# Side-chain replacements in a minibinder for YaaA

The target was the S4 domain-containing protein YaaA from Erysipelotrichia, possibly one domain of it: MAEIHTEYIKLDQFLKLAGVIKTGGEAKLFIASNDVQVNGVHEDRRGRKLYPGDIVTVNGRKFSVG

The starting design was an 89-residue minibinder: SEKELALRAAEAGRRLVEEKGPEELEDIVDAFMDGFQEHLEGAPKAVAYRLISYASHAVDEVIEAGLFETKEEFVEAVREKLEEIIDVQ

Binder helix 2 faced a polar stretch of the target that included Q13, K16, G24 and R46. Helices 3 and 4 covered a more hydrophobic patch around target I4, Y8, I9 and L17. All structures and outcomes here were computed, and none was checked by experiment. Each variant was built from and compared with the baseline, the best design up to that point.

## K45Y + S53V

In helix 3, binder K45 only grazed target L17, while binder S53 hydrogen-bonded to the backbone of target Y8. Replacing them with tyrosine and valine was predicted to boost binding greatly, and this variant became the baseline. The tyrosine rested against target L17, and the valine against target E7, Y8 and I9. Added nonpolar contact probably outweighed the lost hydrogen bond, though neither replacement was tested alone.

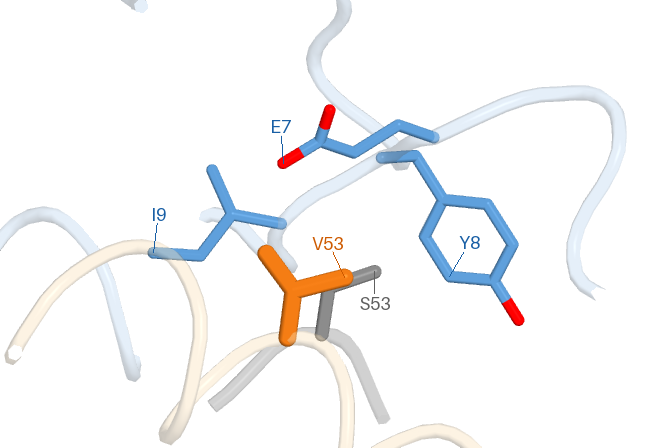
S53V beside target E7, Y8 and I9, with the old side chain gray, the new one orange and target residues blue. In every panel, a dashed line is a polar contact in that particular model; the text goes by what most predictions agree on, which may be fewer bonds.

## E26Y + I52Y

Tyrosines replaced binder E26, which formed salt bridges with target K28 and R46, and binder I52, which touched target I9, Q13 and L17. The variant ranked far lower and could not be placed reliably on the target. Crowding at position 52 was one plausible cause.

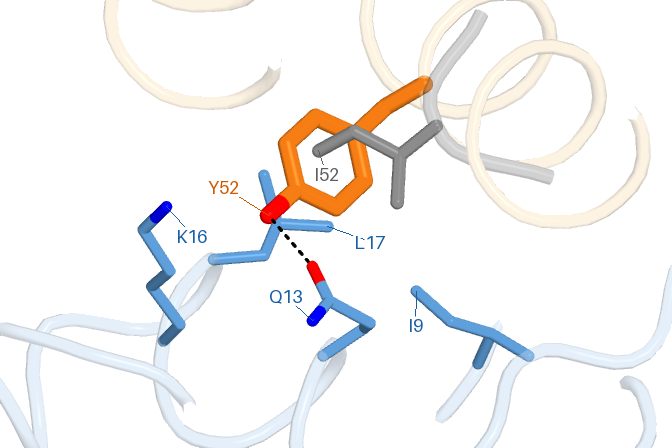
I52Y among target I9, Q13, K16 and L17.

## Q37M + H57D

Binder Q37 lay against target K16, and binder H57 against target I4 and Y8. Methionine and aspartate in their places left the ranking essentially unchanged and were not kept. The methionine reached target Q13, K16 and L17, but the aspartate only brushed target H5, and binder D60 lost its hydrogen bond to target Y8. Gains and losses may have cancelled.

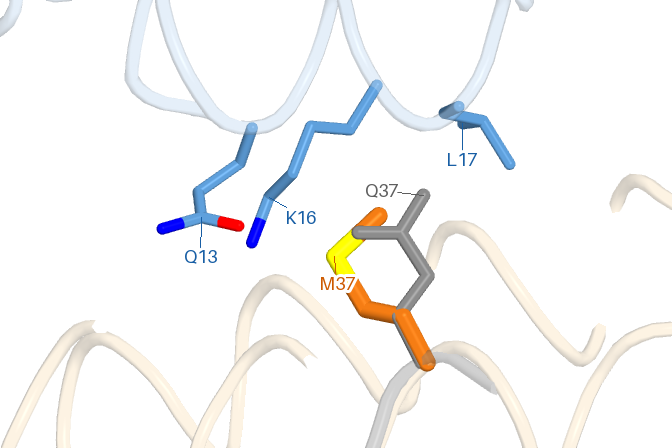
Q37M alongside target Q13, K16 and L17.

## H57N + E61D

Asparagine took the place of binder H57 beside target I4 and Y8, and aspartate replaced binder E61, which had no lasting target contact. The pair was predicted to be harmless, and the baseline stood. The asparagine touched target Y8 and hydrogen-bonded to its backbone and side chain, perhaps offsetting lost contact with target I4.

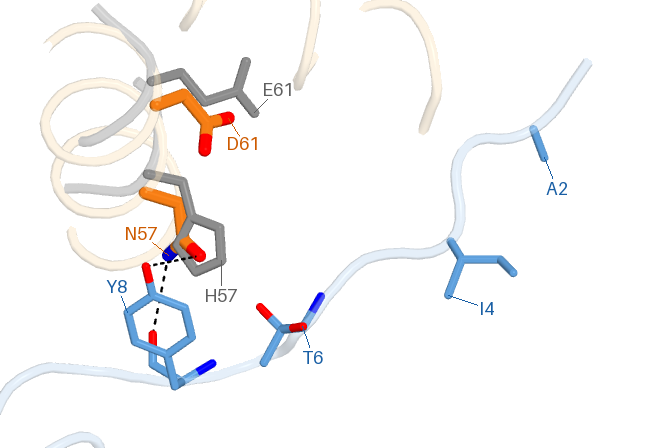
H57N + E61D with target A2, I4, T6 and Y8.

## M33F + H57Y

Larger aromatic side chains replaced binder M33, which leaned on target Q13, and binder H57, next to target I4 and Y8. Predicted binding diminished sharply. No dependable arrangement of the complex emerged, so a poor fit of either ring remained a conjecture.

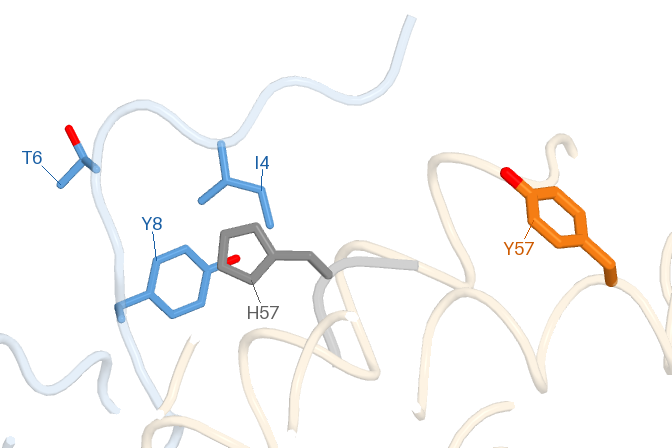
H57Y overlaid on the baseline pose, near target I4, T6 and Y8.

## Y49T + I85M

Binder Y49 spanned target I9, L17, V65 and G66, while binder I85 in helix 4 met target A2 and I4. With threonine and methionine there, the variant ranked lower. The threonine retained only target L17, and the methionine had no steady partner. The binder also shifted, and its Y45 and I52 lost contacts, suggesting that the broad ring had helped to seat helix 3.

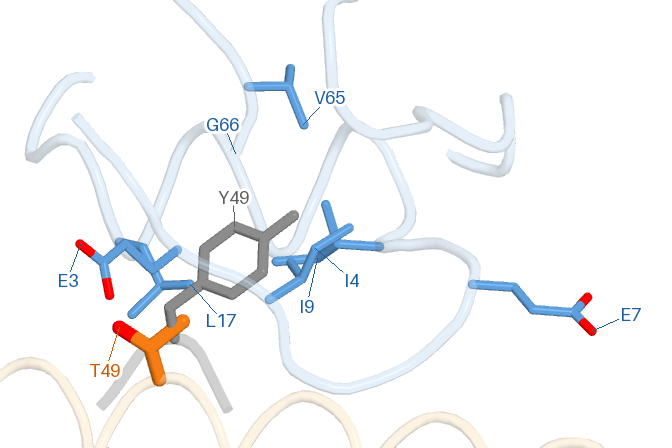
Y49T with target residues including I9, L17, V65 and G66.

## M33P + Y49V

This variant put proline at binder M33, beside target Q13, and valine at binder Y49, over the patch around target I9. It ranked far below the baseline, with no trustworthy docked position. Proline may have distorted helix 2, and valine probably lacked the tyrosine's reach.

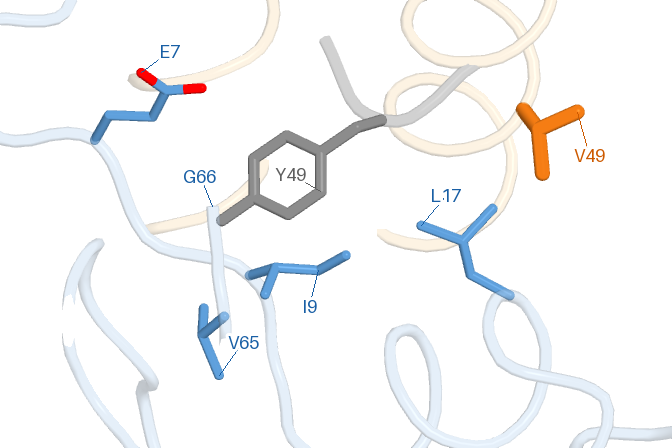
Y49V superimposed on the baseline pose, with target I9, L17, V65 and G66.

## M33S + D34P

Serine replaced binder M33, the neighbor of target Q13. Proline replaced binder D34, which paired with target K16, touched target T23 and hydrogen-bonded to the backbone of target G24. The combination was predicted to be very harmful, and the binder's placement became uncertain. A disturbed helix or the missing side-chain contacts could each have been responsible.

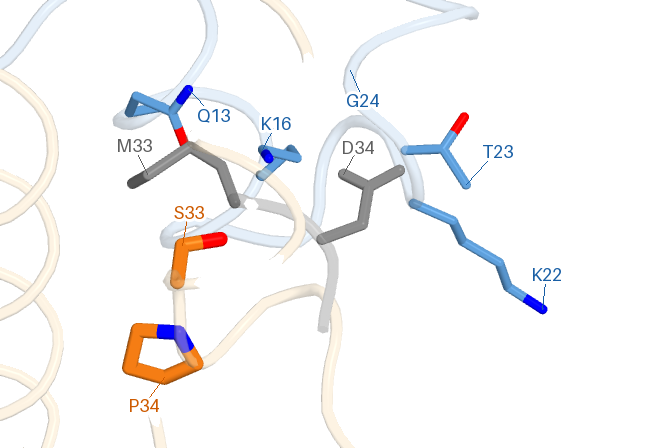
M33S + D34P laid onto the baseline pose, near target Q13, K16, T23 and G24.

## D30Q + Y54L

Binder D30 formed a salt bridge with target R46 and touched target G24, but sat near the like charge of target D12. Binder Y54 contacted target I4. Changing them to glutamine and leucine lowered the ranking greatly. The glutamine still touched target G24 but held target R46 by a hydrogen bond, and the leucine made no stable contact. Losing the charge pair and the ring apparently cost more than any relief from repulsion.

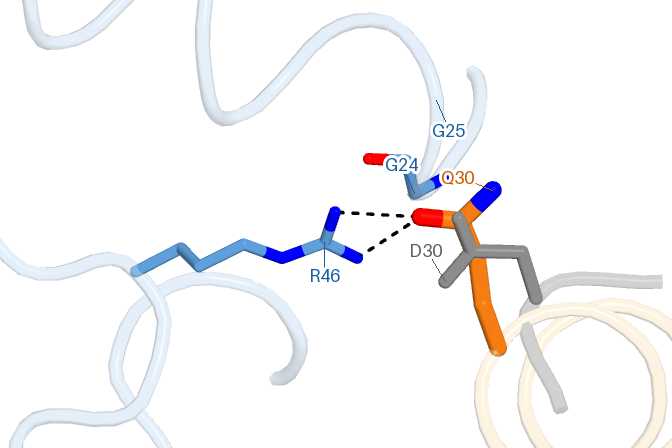
D30Q next to target G24, G25 and R46.

## E61R + L67D

Neither binder E61 nor the binder's loop residue L67 had a steady partner on the target. Arginine and aspartate there ranked about level with the baseline and were not carried forward. Neither engaged the target, which likely explained why the altered charges mattered so little.

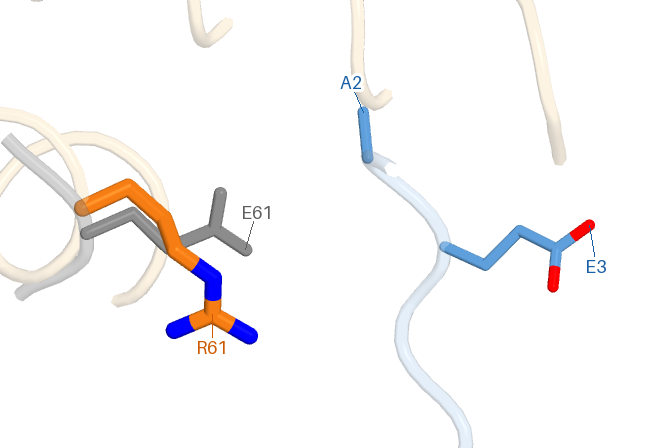
E61R shown with target A2 and E3.

## D34N + Q37A

Asparagine replaced binder D34, which engaged target K16, T23 and G24, and alanine replaced binder Q37, another neighbor of target K16. Together they were expected to diminish binding severely. Both still reached the lysine, and the bond to the backbone of target G24 survived, but the salt bridge became a hydrogen bond and contact with target T23 disappeared. Binder E26 also lost its bridge to target K28. Weaker charge pairing was a likely contributor.

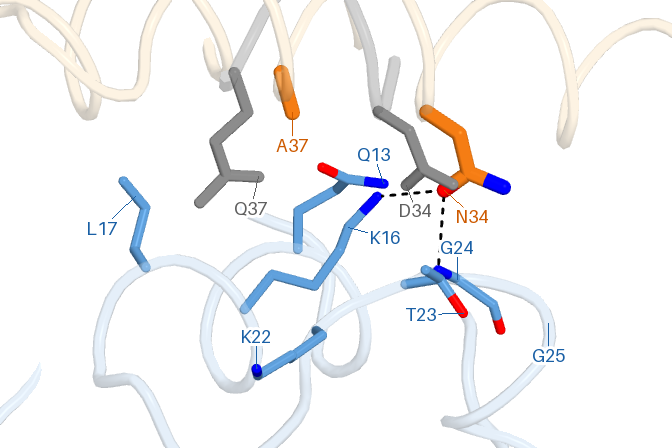
D34N + Q37A facing target Q13, K16, T23 and G24.

## H57F + E84W

Binder H57, against target I4 and Y8, became phenylalanine, and binder E84, against target A2, became tryptophan. The ranking fell steeply, and the complex could not be modelled with confidence. Added bulk at either position may have interfered.

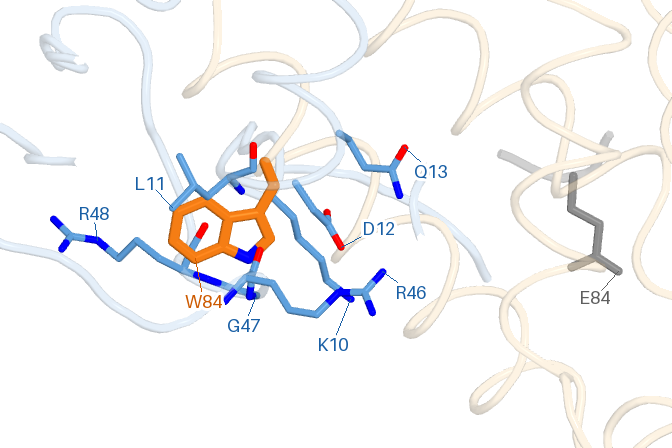
E84W overlaid on the baseline pose, with target residues including K10, D12, Q13 and R46.

## E26I + E38D

Isoleucine replaced binder E26, the salt-bridge partner of target K28 and R46, and aspartate replaced binder E38, which had no consistent contact. This variant ranked higher and became the baseline. The isoleucine lay against target R46, and the aspartate formed a salt bridge with target K16, a role previously held by binder D34. Binder S56 also gained a hydrogen bond to target Q13. Either replacement could have driven the gain, but the salt bridges at position 26 appeared dispensable here.

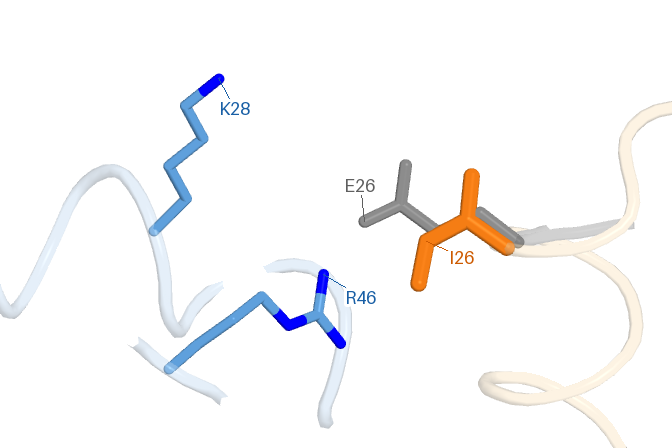
E26I beside target K28 and R46.

## D34H + H57F

Binder D34 now touched target K16 and T23 and still bonded to the backbone of target G24. Binder H57 contacted target I4 and Y8 and bonded to the target backbone at T6 and Y8. Histidine and phenylalanine, respectively, were predicted to be very harmful, leaving no credible binding geometry. Phenylalanine's side chain could not have made those hydrogen bonds. Every variant with a larger ring at position 57 had fared badly, although always alongside another replacement.

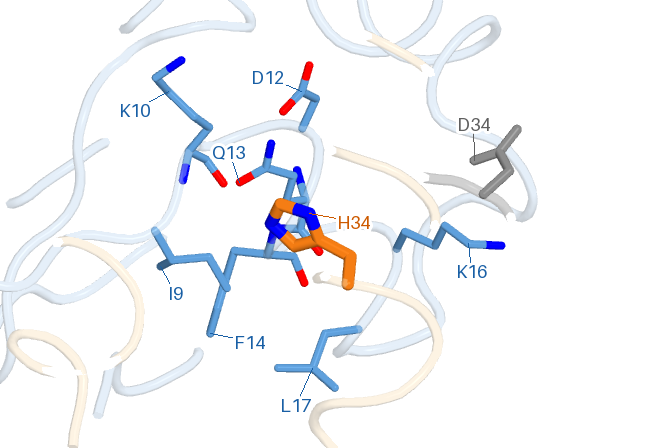
D34H superimposed on the baseline pose, with target residues including D12, Q13 and K16.

## S56L + E61H

Leucine replaced binder S56, which hydrogen-bonded to target Q13, and histidine replaced binder E61, which skimmed target M1. The variant ranked much lower, and its position on the target was unresolved. Since position 61 had tolerated other replacements, crowding by the leucine seemed the likelier cause.

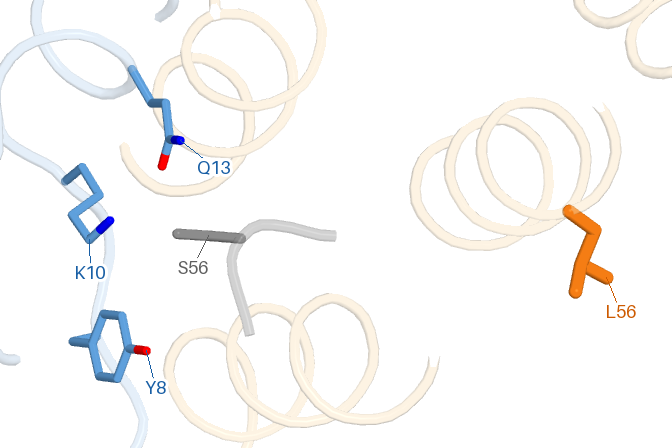
S56L laid onto the baseline pose, among target Y8, K10 and Q13.

## I52T + S56A

Binder I52, touching target I9 and L17, became threonine, and binder S56, bonded to target Q13, became alanine. The pair was predicted to be helpful and was kept. The threonine retained target I9, while the alanine only lightly touched target Y8 and Q13. The contacts alone did not explain the gain, though both positions may have suited compact side chains.

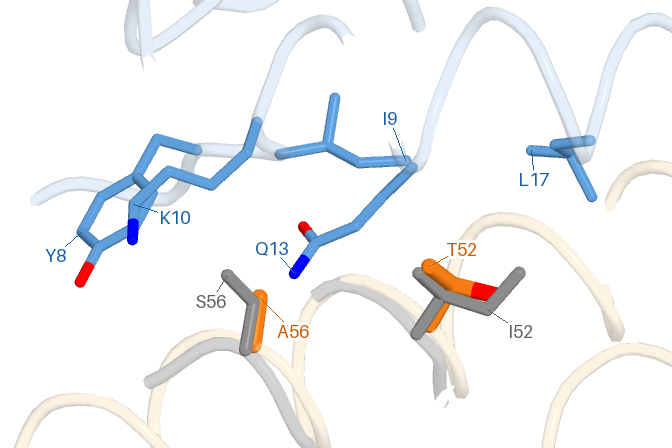
I52T + S56A with target Y8, I9, Q13 and L17.

## The final design

The best design overall carried E26I + E38D + K45Y + I52T + S53V + S56A. It ranked far higher than the start, and its interface was predicted with confidence.

Final sequence: SEKELALRAAEAGRRLVEEKGPEELIDIVDAFMDGFQDHLEGAPYAVAYRLTVYAAHAVDEVIEAGLFETKEEFVEAVREKLEEIIDVQ

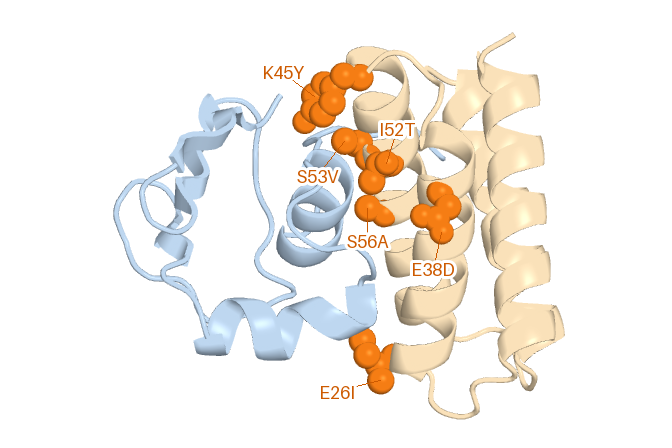
The whole final complex, with the target pale blue, the binder pale orange and side chains that differ from the start as orange spheres.

## What this target wants from a binder

On helix 2, the predictions favored acidic side chains facing the target's basic ones: binder D30 at target R46, and binder D34 and D38 around target K16. Binder M33 and Q37 met target Q13, and position 26 accepted a nonpolar isoleucine.

On helix 3, they favored tyrosines at 45 and 49 over target L17, with the latter also covering target I9, V65 and G66. Valine at 53 and compact residues at 52 and 56 suited the surface around target Y8 and I9. Binder Y54 and I85 covered target I4, while binder D60 and a histidine or asparagine at 57 hydrogen-bonded to target Y8.

The predictions argued against prolines in helix 2, neutral residues at 30 or 34, small ones at 49, and added bulk at 52, 56 or 57. Because replacements always came in pairs, each single-position preference remained an inference.